Biochemist: The target is 5-carboxymethyl-2-hydroxymuconate Delta-isomerase from Gammaproteobacteria, and the binder is a nanobody. Residue numbers run sequentially along each chain as shown.

Target sequence: MQRDEALSAFFRLERNVMPHFIIEYSANLEEKIDFQPMFKAFHDYVISTGQFPIGGVRSRAIRLDHFRVADGREEFSLLNLNLKIGHGRSQELKQEVAENVFKILCDFMAPITDTSYCQISFELTELDPVLKFNKNNIHPLFK

Starting nanobody: QVQLVESGGGLVQPGRSLRLSCAASGYPIRYINMAWYRQAPGKQRELVASITINDKTKYADSVKGRFTISRDNGKNTVYLQMNSLKPEDTAVYYCNVMGLDYWGQGTQVTVSS

The two are predicted to dock like this:
């Protein structure tokens, strides 16, 4: 009993290296995006798949002060989302998660894309199956 | 924090139908995967049906072809249409965000003559 439970907990901890939602956005989008509701929607979605424990989910946005879009017009903007996840999930699950995360992203960006020019991109990447490391003292706060 | 209230349970004869409702408030269900679970006395809670944000559905083998999960994002409500009910379907039914270990009161379904 105790040994089997400890092994199960160990395997769950190894899968808690991810996911990471990482946004890079051009500085001319500053103050046009409300990141906290967007991050909440990403987190709530992936948790609701049953495949990503809440204690391992994290998001950040990085402002790009130096950027160029197409021919360099000042009204052009960009935003990229990279979703990094742990290795080992099925291709079917990855496809479903990627499509749904992109749908959520586009919903939140619609006020910008409906009224201005923004290149939006998204990719899902898998971390190396071996060379990944994590020390997460937040995850144990969630049962 | 989403609040979930199940309703629509009752006592019915075998072969009849019931439609369960799960009213959600405090968060839009259109961004999250939803599910129905059930728990019979002395048994473990089991997944009955699930629905994704793009309306893909999955069912437990024991209910496949008889039960239908659906959602209405405008009413923020999830449904379980239960046809051809059997005594083995007797349980407390719960809706939940898929993968979450937080449970409300549920709604009792009893199938007996």
């Amino acid at each position: 009993m105790q040994r089997d439970e400890a092994l199960s907990a160990f395997f769950r901890l190894e899968r808690n290296v991810m996911p990471h939602f990482i946004i890079e956005y051009s500085a001319n989008l500053e103050e046009k995006i409300d990141f906290q509701p967007m991050f909440k929607a990403f987190h709530d979605y992936v948790i609701s798949t049953g495949q990503f424990p809440i204690g391992g989910v994290r998001s950040r946005a990085i402002r790009l002060d130096h950027f160029r879009v197409a021919d360099g017009r000042e009204e052009f903007s960009l935003l990229n989302l990279n979703l990094k996840i742990g290795h080992g999930r099925s291709q079917e699950l990855k496809q479903e998660v990627a499509e749904n995360v992109f749908k959520i992203l586009c919903d939140f960006m619609a006020p910008i894309t409906d009224t201005s020019y923004c290149q939006i991109s998204f990719e899902l990447t898998e971390l190396d199956p071996v060379l990944k490391f994590n020390k997460n003292n937040i995850h144990p706060l969630f049962k | 924090q989403v609040q979930l209230v199940e309703s629509g349970g009752g006592l019915v004869q075998p072969g009849r139908s019931l439609r369960l409702s799960c009213a959600a408030s405090g968060y839009p269900i259109r961004y999250i995967n939803m599910a129905w679970y059930r728990q019979a006395p002395g048994k473990q809670r089991e997944l009955v049906a699930s629905i994704t944000i793009n309306d893909k559905t999955k069912y437990a083998d024991s209910v496949k072809g008889r039960f239908t999960i659906s959602r209405d994002n405008g009413k923020n409500t999830v449904y379980l249409q239960m046809n051809s009910l059997k005594p083995e379907d007797t349980a407390v039914y719960y809706c939940n965000v898929m993968g979450l270990d937080y449970w409300g009161q549920g709604t009792q379904v009893t199938v007996s003559s």

Structures and binding effects here are all computed; none has been measured. The first round is a swap in the binder's third binding loop, CDR3: methionine 98 to histidine. What does Met98 touch to begin with, and what does histidine do?

Structural biologist: The starting design has no pose the model can be trusted on, so Met98 has no contacts we can name. The swap is predicted to be tolerated, with binding about level, so the starting design stays the current lead. His98 is modelled against the target's Ser48, Thr49 and Gly50, where a helix ends and a loop begins. Histidine's polar ring can plausibly sit beside such small, partly polar residues, but with no reliable "before" picture, we can't say what was exchanged for what.

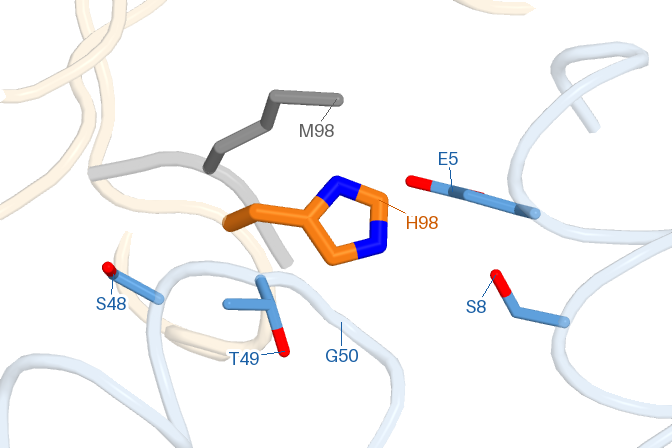
Methionine 98 to histidine in close-up, with the old side chain gray, the new one orange and the target's Glu5, Ser8, Ser48, Thr49 and Gly50 blue. In every panel, a dashed line is a polar contact in that particular model; some don't hold up in repeat predictions, and the text doesn't count them.

Biochemist: Next is CDR2, the second loop: threonine 52 to arginine, again on the starting design. That trades a small polar side chain for a long, positively charged one.

Structural biologist: Thr52 has no dependable contacts in the starting model. With arginine there, predicted binding is weaker, and the current lead is unchanged. Arg52 isn't placed reliably either, so the contacts don't explain the drop.

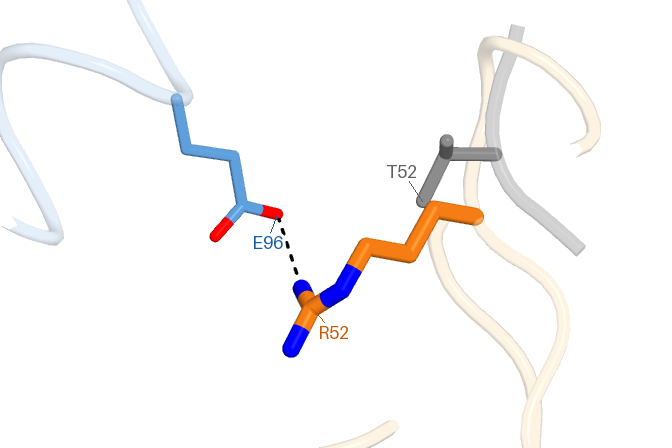
Threonine 52 to arginine in close-up, with the target's Glu96.

Biochemist: The same position also gets a greasy option, threonine 52 to leucine. The old residue is the same Thr52, still without a settled partner. Does removing the charge change the picture?

Structural biologist: Leucine comes out behind in the prediction as well, so Thr52 stays. Leu52 has no trustworthy placement. One swap adds charge and the other adds a hydrophobic side chain, yet both are larger than threonine. Bulk may be the shared problem, though that is only an inference.

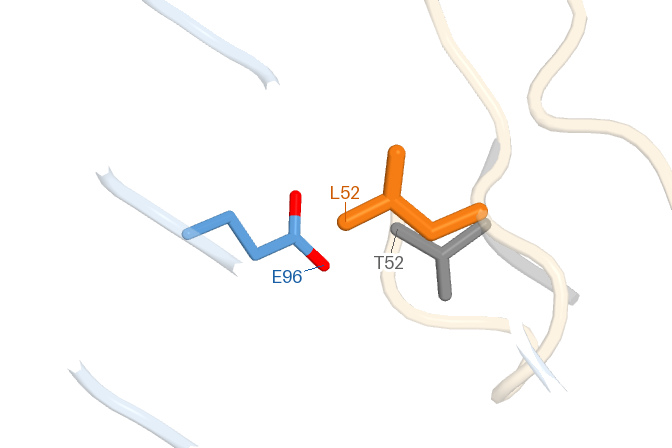
Threonine 52 to leucine in close-up, with the old binder laid onto the new pose and the target's Glu96 shown.

Biochemist: Two positions along in CDR2, asparagine 54 to glutamine keeps the amide and lengthens the side chain by one carbon. Does Asn54 have a known partner at this stage?

Structural biologist: Not one the starting model shows reliably. The longer side chain is predicted to bind worse, and the lead stands. Gln54 is no better defined. Because the chemical group is the same, the extra length is the natural suspect, but no contact confirms it.

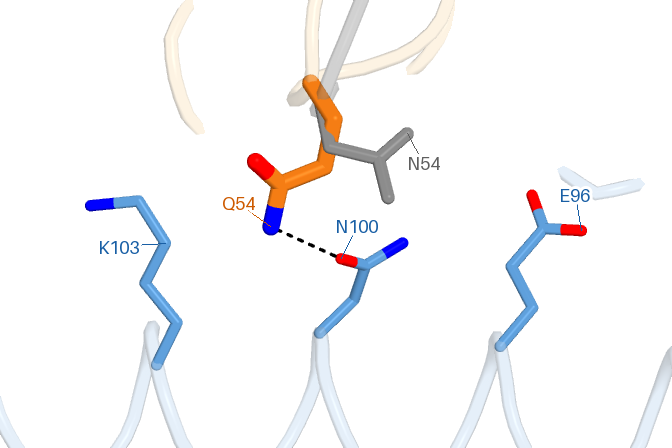
Asparagine 54 to glutamine in close-up, with the target's Glu96, Asn100 and Lys103.

Biochemist: Back to CDR3, for glycine 99 to phenylalanine. Glycine has no side chain, so this puts a large aromatic ring where there was only backbone. The starting model gives Gly99 no reliable contacts.

Structural biologist: Here predicted binding is stronger, and the Phe99 design becomes the current lead. The new ring lies against the target's Thr49 and Gly50. The likely reason is size: a broad, flat side chain can cover a surface that glycine leaves bare.

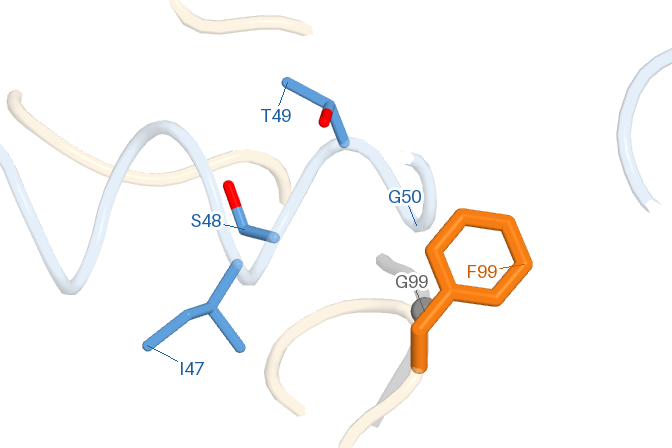
Glycine 99 to phenylalanine in close-up, with the target's Ile47, Ser48, Thr49 and Gly50.

Biochemist: On the Phe99 lead, the next swap is in CDR1, the first loop: asparagine 33 to glycine. What is Asn33 doing in this lead?

Structural biologist: It sits against the target's Ser48, and its backbone hydrogen-bonds to that serine. Swapping in glycine is predicted to be severely damaging, so Asn33 is kept. The model no longer finds a dependable pose, and no contact can be assigned to Gly33. Glycine still has a backbone, but it lacks the side chain that rested on Ser48 and makes the loop more flexible. Either could contribute.

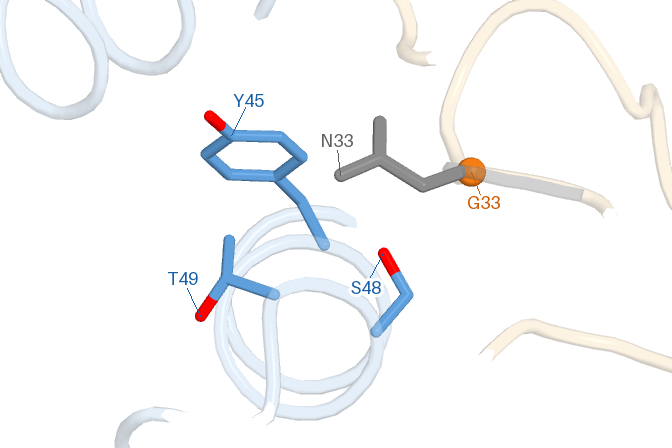
Asparagine 33 to glycine in close-up, with the variant laid onto the earlier design's pose and the target's Tyr45, Ser48 and Thr49 shown.

Biochemist: Also in CDR1, tyrosine 31 to leucine. Tyr31 is an aromatic side chain with a hydroxyl at its tip, and leucine has neither feature. What does the tyrosine cover?

Structural biologist: Tyr31 lies across Ala41, Ile104, Asp107 and Phe108 on the target, a patch that is mostly hydrophobic with an acid at its side. Leucine is predicted to diminish binding by a large margin, and the Phe99 design remains in front. Leu31 has no reliable contacts. It is hydrophobic, so greasiness alone seems not to be enough; the lost ring, the lost hydroxyl or both may matter.

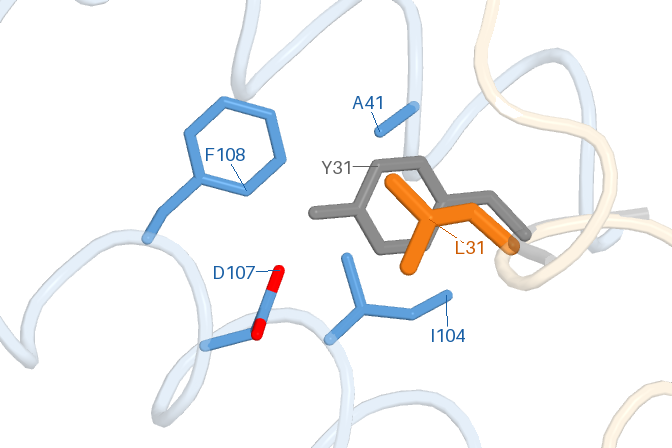
Tyrosine 31 to leucine in close-up, with the target's Ala41, Ile104, Asp107 and Phe108.

Biochemist: Asparagine 54 comes up again, this time to threonine, which is shorter and has a hydroxyl in place of the amide. Does the present lead show what Asn54 touches?

Structural biologist: Yes, its side chain hydrogen-bonds to the target's Asn100. With threonine, binding is predicted to be far weaker, and Asn54 stays. Thr54 has no trustworthy contact. Glutamine was too long or otherwise unsuited on the earlier lead, and threonine is shorter with different polar chemistry. Together they suggest that both the length and the amide of asparagine suit this spot.

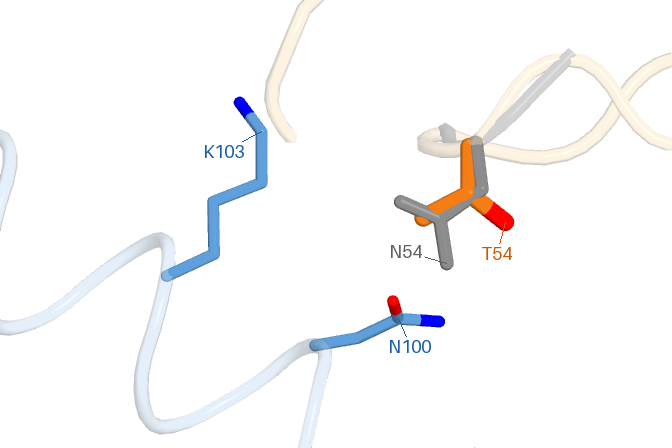
Asparagine 54 to threonine in close-up, with the target's Asn100 and Lys103.

Biochemist: Now proline 28 to threonine, in CDR1. Proline stiffens the backbone, and threonine relaxes that while adding a hydroxyl. Does Pro28 reach the target?

Structural biologist: It has no lasting contact with it. Even so, the swap comes out ahead in the prediction, and the current lead now carries Thr28 along with Phe99. Thr28 doesn't hold onto the target either. Nearby, some contacts actually disappear: Tyr27 gives up its packing on Lys40 and its hydrogen bond to Asp44, and Tyr31 no longer rests on Ala41. The contacts don't explain the gain. An effect on the loop's own shape is possible, but unproven.

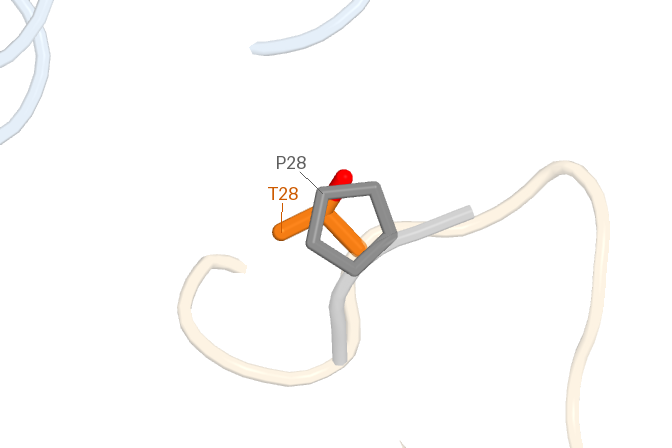
Proline 28 to threonine in close-up, with no target residue close enough to be drawn.

Biochemist: Next door is tyrosine 27 to phenylalanine, which removes just the hydroxyl. What is left of Tyr27's contacts in this lead?

Structural biologist: It still rests against the target's Asp44. Phenylalanine is predicted to bind worse, so Tyr27 is retained. Phe27 has no steady contact with the target, and the Asn33 side chain loses its hydrogen bond to the backbone of Ser48. A purely hydrophobic ring is probably a poorer neighbor for a charged aspartate than one with a polar tip.

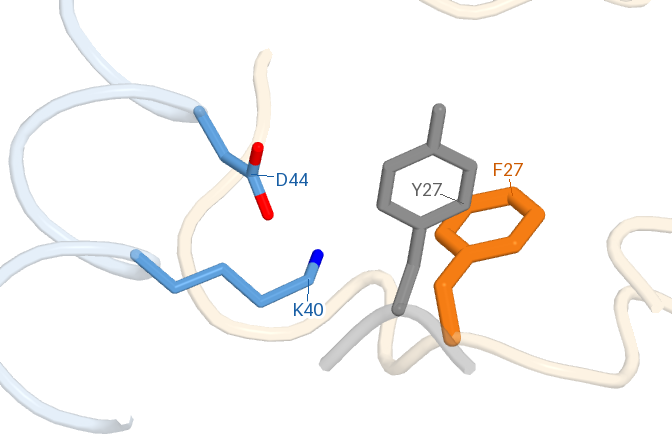
Tyrosine 27 to phenylalanine in close-up, with the target's Lys40 and Asp44.

Biochemist: In CDR2, isoleucine 53 to leucine. The two have the same atoms and the same greasiness, but branch at different points. Where does Ile53 sit?

Structural biologist: It packs between the target's Tyr45 and Asn100. Despite the similarity, leucine is predicted to be strongly disadvantageous, and Ile53 stays. Leu53 keeps both contacts and adds Ile104, while Tyr31 reaches Ala41 and Asn54 reaches Lys103. Against that, Tyr31 loses its hydrogen bond to Asp107, and Asn33 loses its side-chain bond to the Ser48 backbone. The new shape may disturb its neighbors, and more contacts clearly don't guarantee a better prediction.

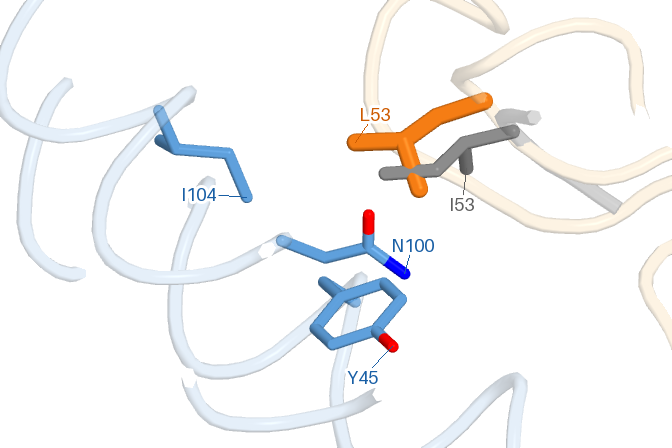
Isoleucine 53 to leucine in close-up, with the target's Tyr45, Asn100 and Ile104.

Biochemist: Aspartate 101 to arginine, in CDR3, reverses the charge. What is near the aspartate?

Structural biologist: Only the target's Lys143, and that contact is slight. Arginine gives a weaker predicted interaction, and the lead holds. Arg101 also just grazes Lys143. Tyr31 picks up Ala41, but the Asn33 side chain again lets go of the Ser48 backbone. Putting a positive charge near a lysine in place of a negative one is a reasonable explanation.

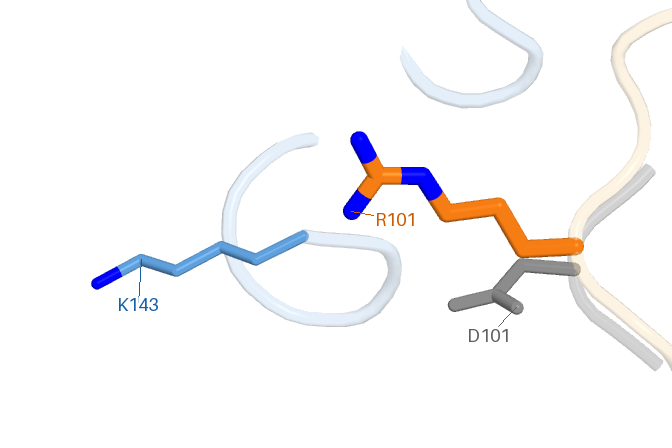
Aspartate 101 to arginine in close-up, with the target's Lys143.

Biochemist: Tyrosine 31 returns, now to phenylalanine. This keeps the ring and drops the hydroxyl. What does Tyr31 hold in the current lead?

Structural biologist: It packs on Ile104, Asp107 and Phe108 and hydrogen-bonds to Asp107. Phenylalanine falls far behind in the prediction, so tyrosine remains. Phe31 still covers Ile104 and Phe108 and adds Ala41, but its contacts with Asp107 are gone. Elsewhere, Ile53 gains Ile104 and Asn54 gains a hydrogen bond to Lys103, while Asn33 loses its side-chain bond to Ser48's backbone. The ring by itself doesn't rescue the position, which points to the hydroxyl beside that acid as important.

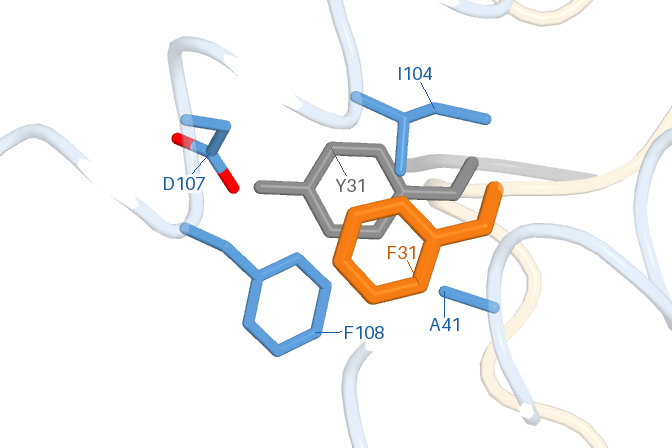
Tyrosine 31 to phenylalanine in close-up, with the target's Ala41, Ile104, Asp107 and Phe108.

Biochemist: Methionine 98 to leucine exchanges a long, flexible hydrophobic side chain for a shorter, branched one. What does Met98 contact now that the lead has a clearer pose?

Structural biologist: Very little: it just brushes Ile47 and Ser48. Yet leucine is predicted to be heavily damaging, and Met98 is kept. Leu98 skims only Ser48. Tyr31 gains Ala41, but Tyr27 comes away from Asp44 and Asn33 loses its side-chain bond to the Ser48 backbone. The direct contacts are too faint to explain so large a drop.

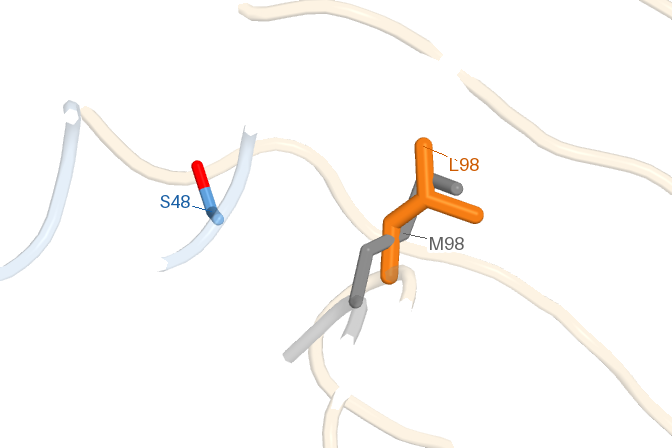
Methionine 98 to leucine in close-up, with the target's Ser48.

Biochemist: Phenylalanine 99 to leucine tests the ring that came in earlier. It still rests on Thr49 and Gly50, I take it?

Structural biologist: It does. With leucine, predicted binding is much weaker, and Phe99 stays in the lead. Leu99 keeps Gly50 but loses Thr49. Tyr31 gains Ala41 and Ile53 gains Ile104, while Tyr31's bond to Asp107, Asn33's side-chain bond to the Ser48 backbone and Val97's packing on Ser48 all vanish. A smaller side chain without a ring probably covers this surface less well.

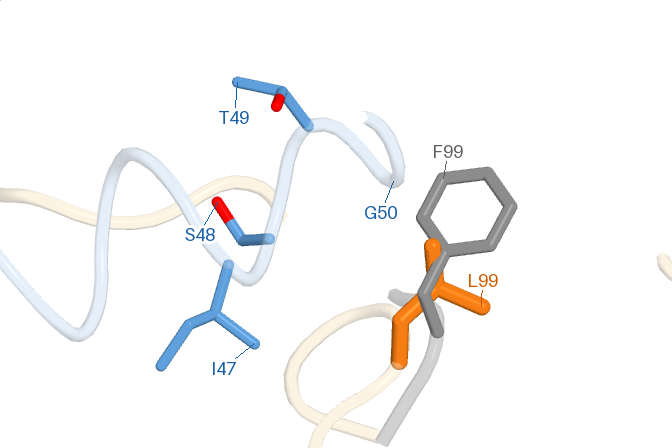
Phenylalanine 99 to leucine in close-up, with the target's Ile47, Ser48, Thr49 and Gly50.

Biochemist: Then isoleucine 32 to valine, in CDR1, which trims one carbon from a hydrophobic side chain. What does Ile32 touch?

Structural biologist: It packs on the target's Asp44. The trimmed side chain is predicted to boost binding by a large margin, and this design becomes the current lead. Val32 touches both Asp44 and Ser48. Around it, Tyr27 hydrogen-bonds to Asp44, Met98 settles on Ser48 and Phe99 reaches Ile47, while Val97 leaves Ser48. The smaller side chain may simply let the surrounding loops fit more closely.

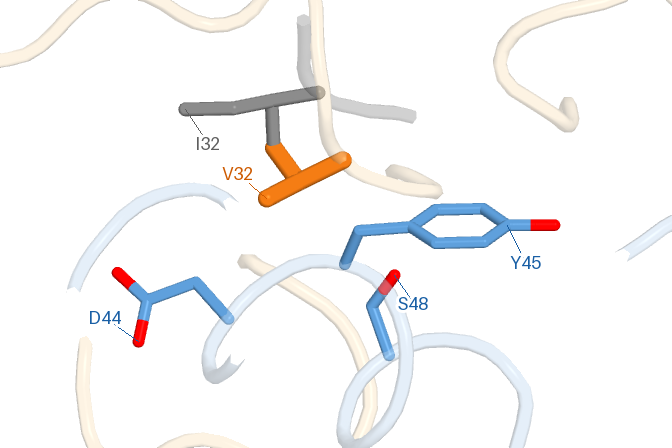
Isoleucine 32 to valine in close-up, with the target's Asp44, Tyr45 and Ser48.

Biochemist: So which design finishes as the overall best?

Structural biologist: The one with Thr28, Val32 and Phe99. It is predicted to bind far better than the starting design, and its modelled interface is a confident one.

Final nanobody: QVQLVESGGGLVQPGRSLRLSCAASGYTIRYVNMAWYRQAPGKQRELVASITINDKTKYADSVKGRFTISRDNGKNTVYLQMNSLKPEDTAVYYCNVMFLDYWGQGTQVTVSS

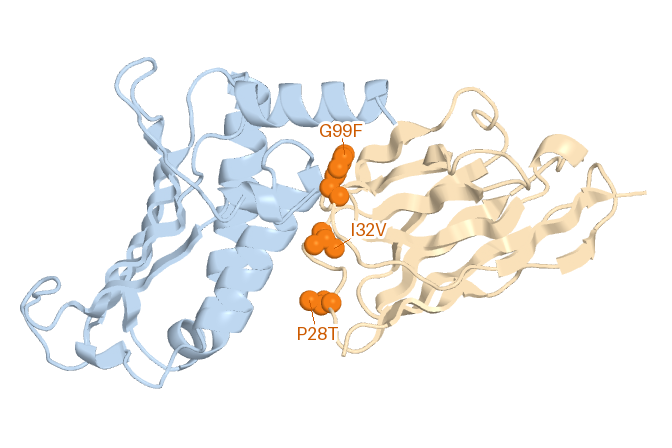
The whole final complex, with the target pale blue, the binder pale orange and the side chains that differ from the start shown as orange spheres.

Biochemist: What does this target want from a binder, then?

Structural biologist: The predictions favor a CDR1 that presents polar aromatics to the target's helices. Tyr31 needs both ring and hydroxyl, over Ile104 and Phe108 and beside Asp107; leucine and phenylalanine both fall well short. Tyr27 also favors its hydroxyl, near Lys40 and Asp44. Asn33 should stay, since it bonds to Ser48 through both backbone and side chain. Position 32 favors a compact hydrophobic, valine over isoleucine.

Biochemist: And the other two loops?

Structural biologist: In CDR2, the predictions favor isoleucine at 53, against Tyr45 and Asn100, and asparagine at 54, bonded to Asn100. Thr52 is better left small. In CDR3, position 99 favors a large aromatic over Ile47, Ser48, Thr49 and Gly50. Met98 is less clear: histidine is level on the starting design, while leucine is far worse on a later lead.

Biochemist: What should be avoided?

Structural biologist: Extra positive charge near Lys143, for one. The binder's Arg30 also sits close to Lys103, a like-charge pairing that no round tests. Trimming hydroxyls from the CDR1 tyrosines is disfavored too. And contact lists have limits: Thr28 is predicted to help without touching the target, for reasons that remain open.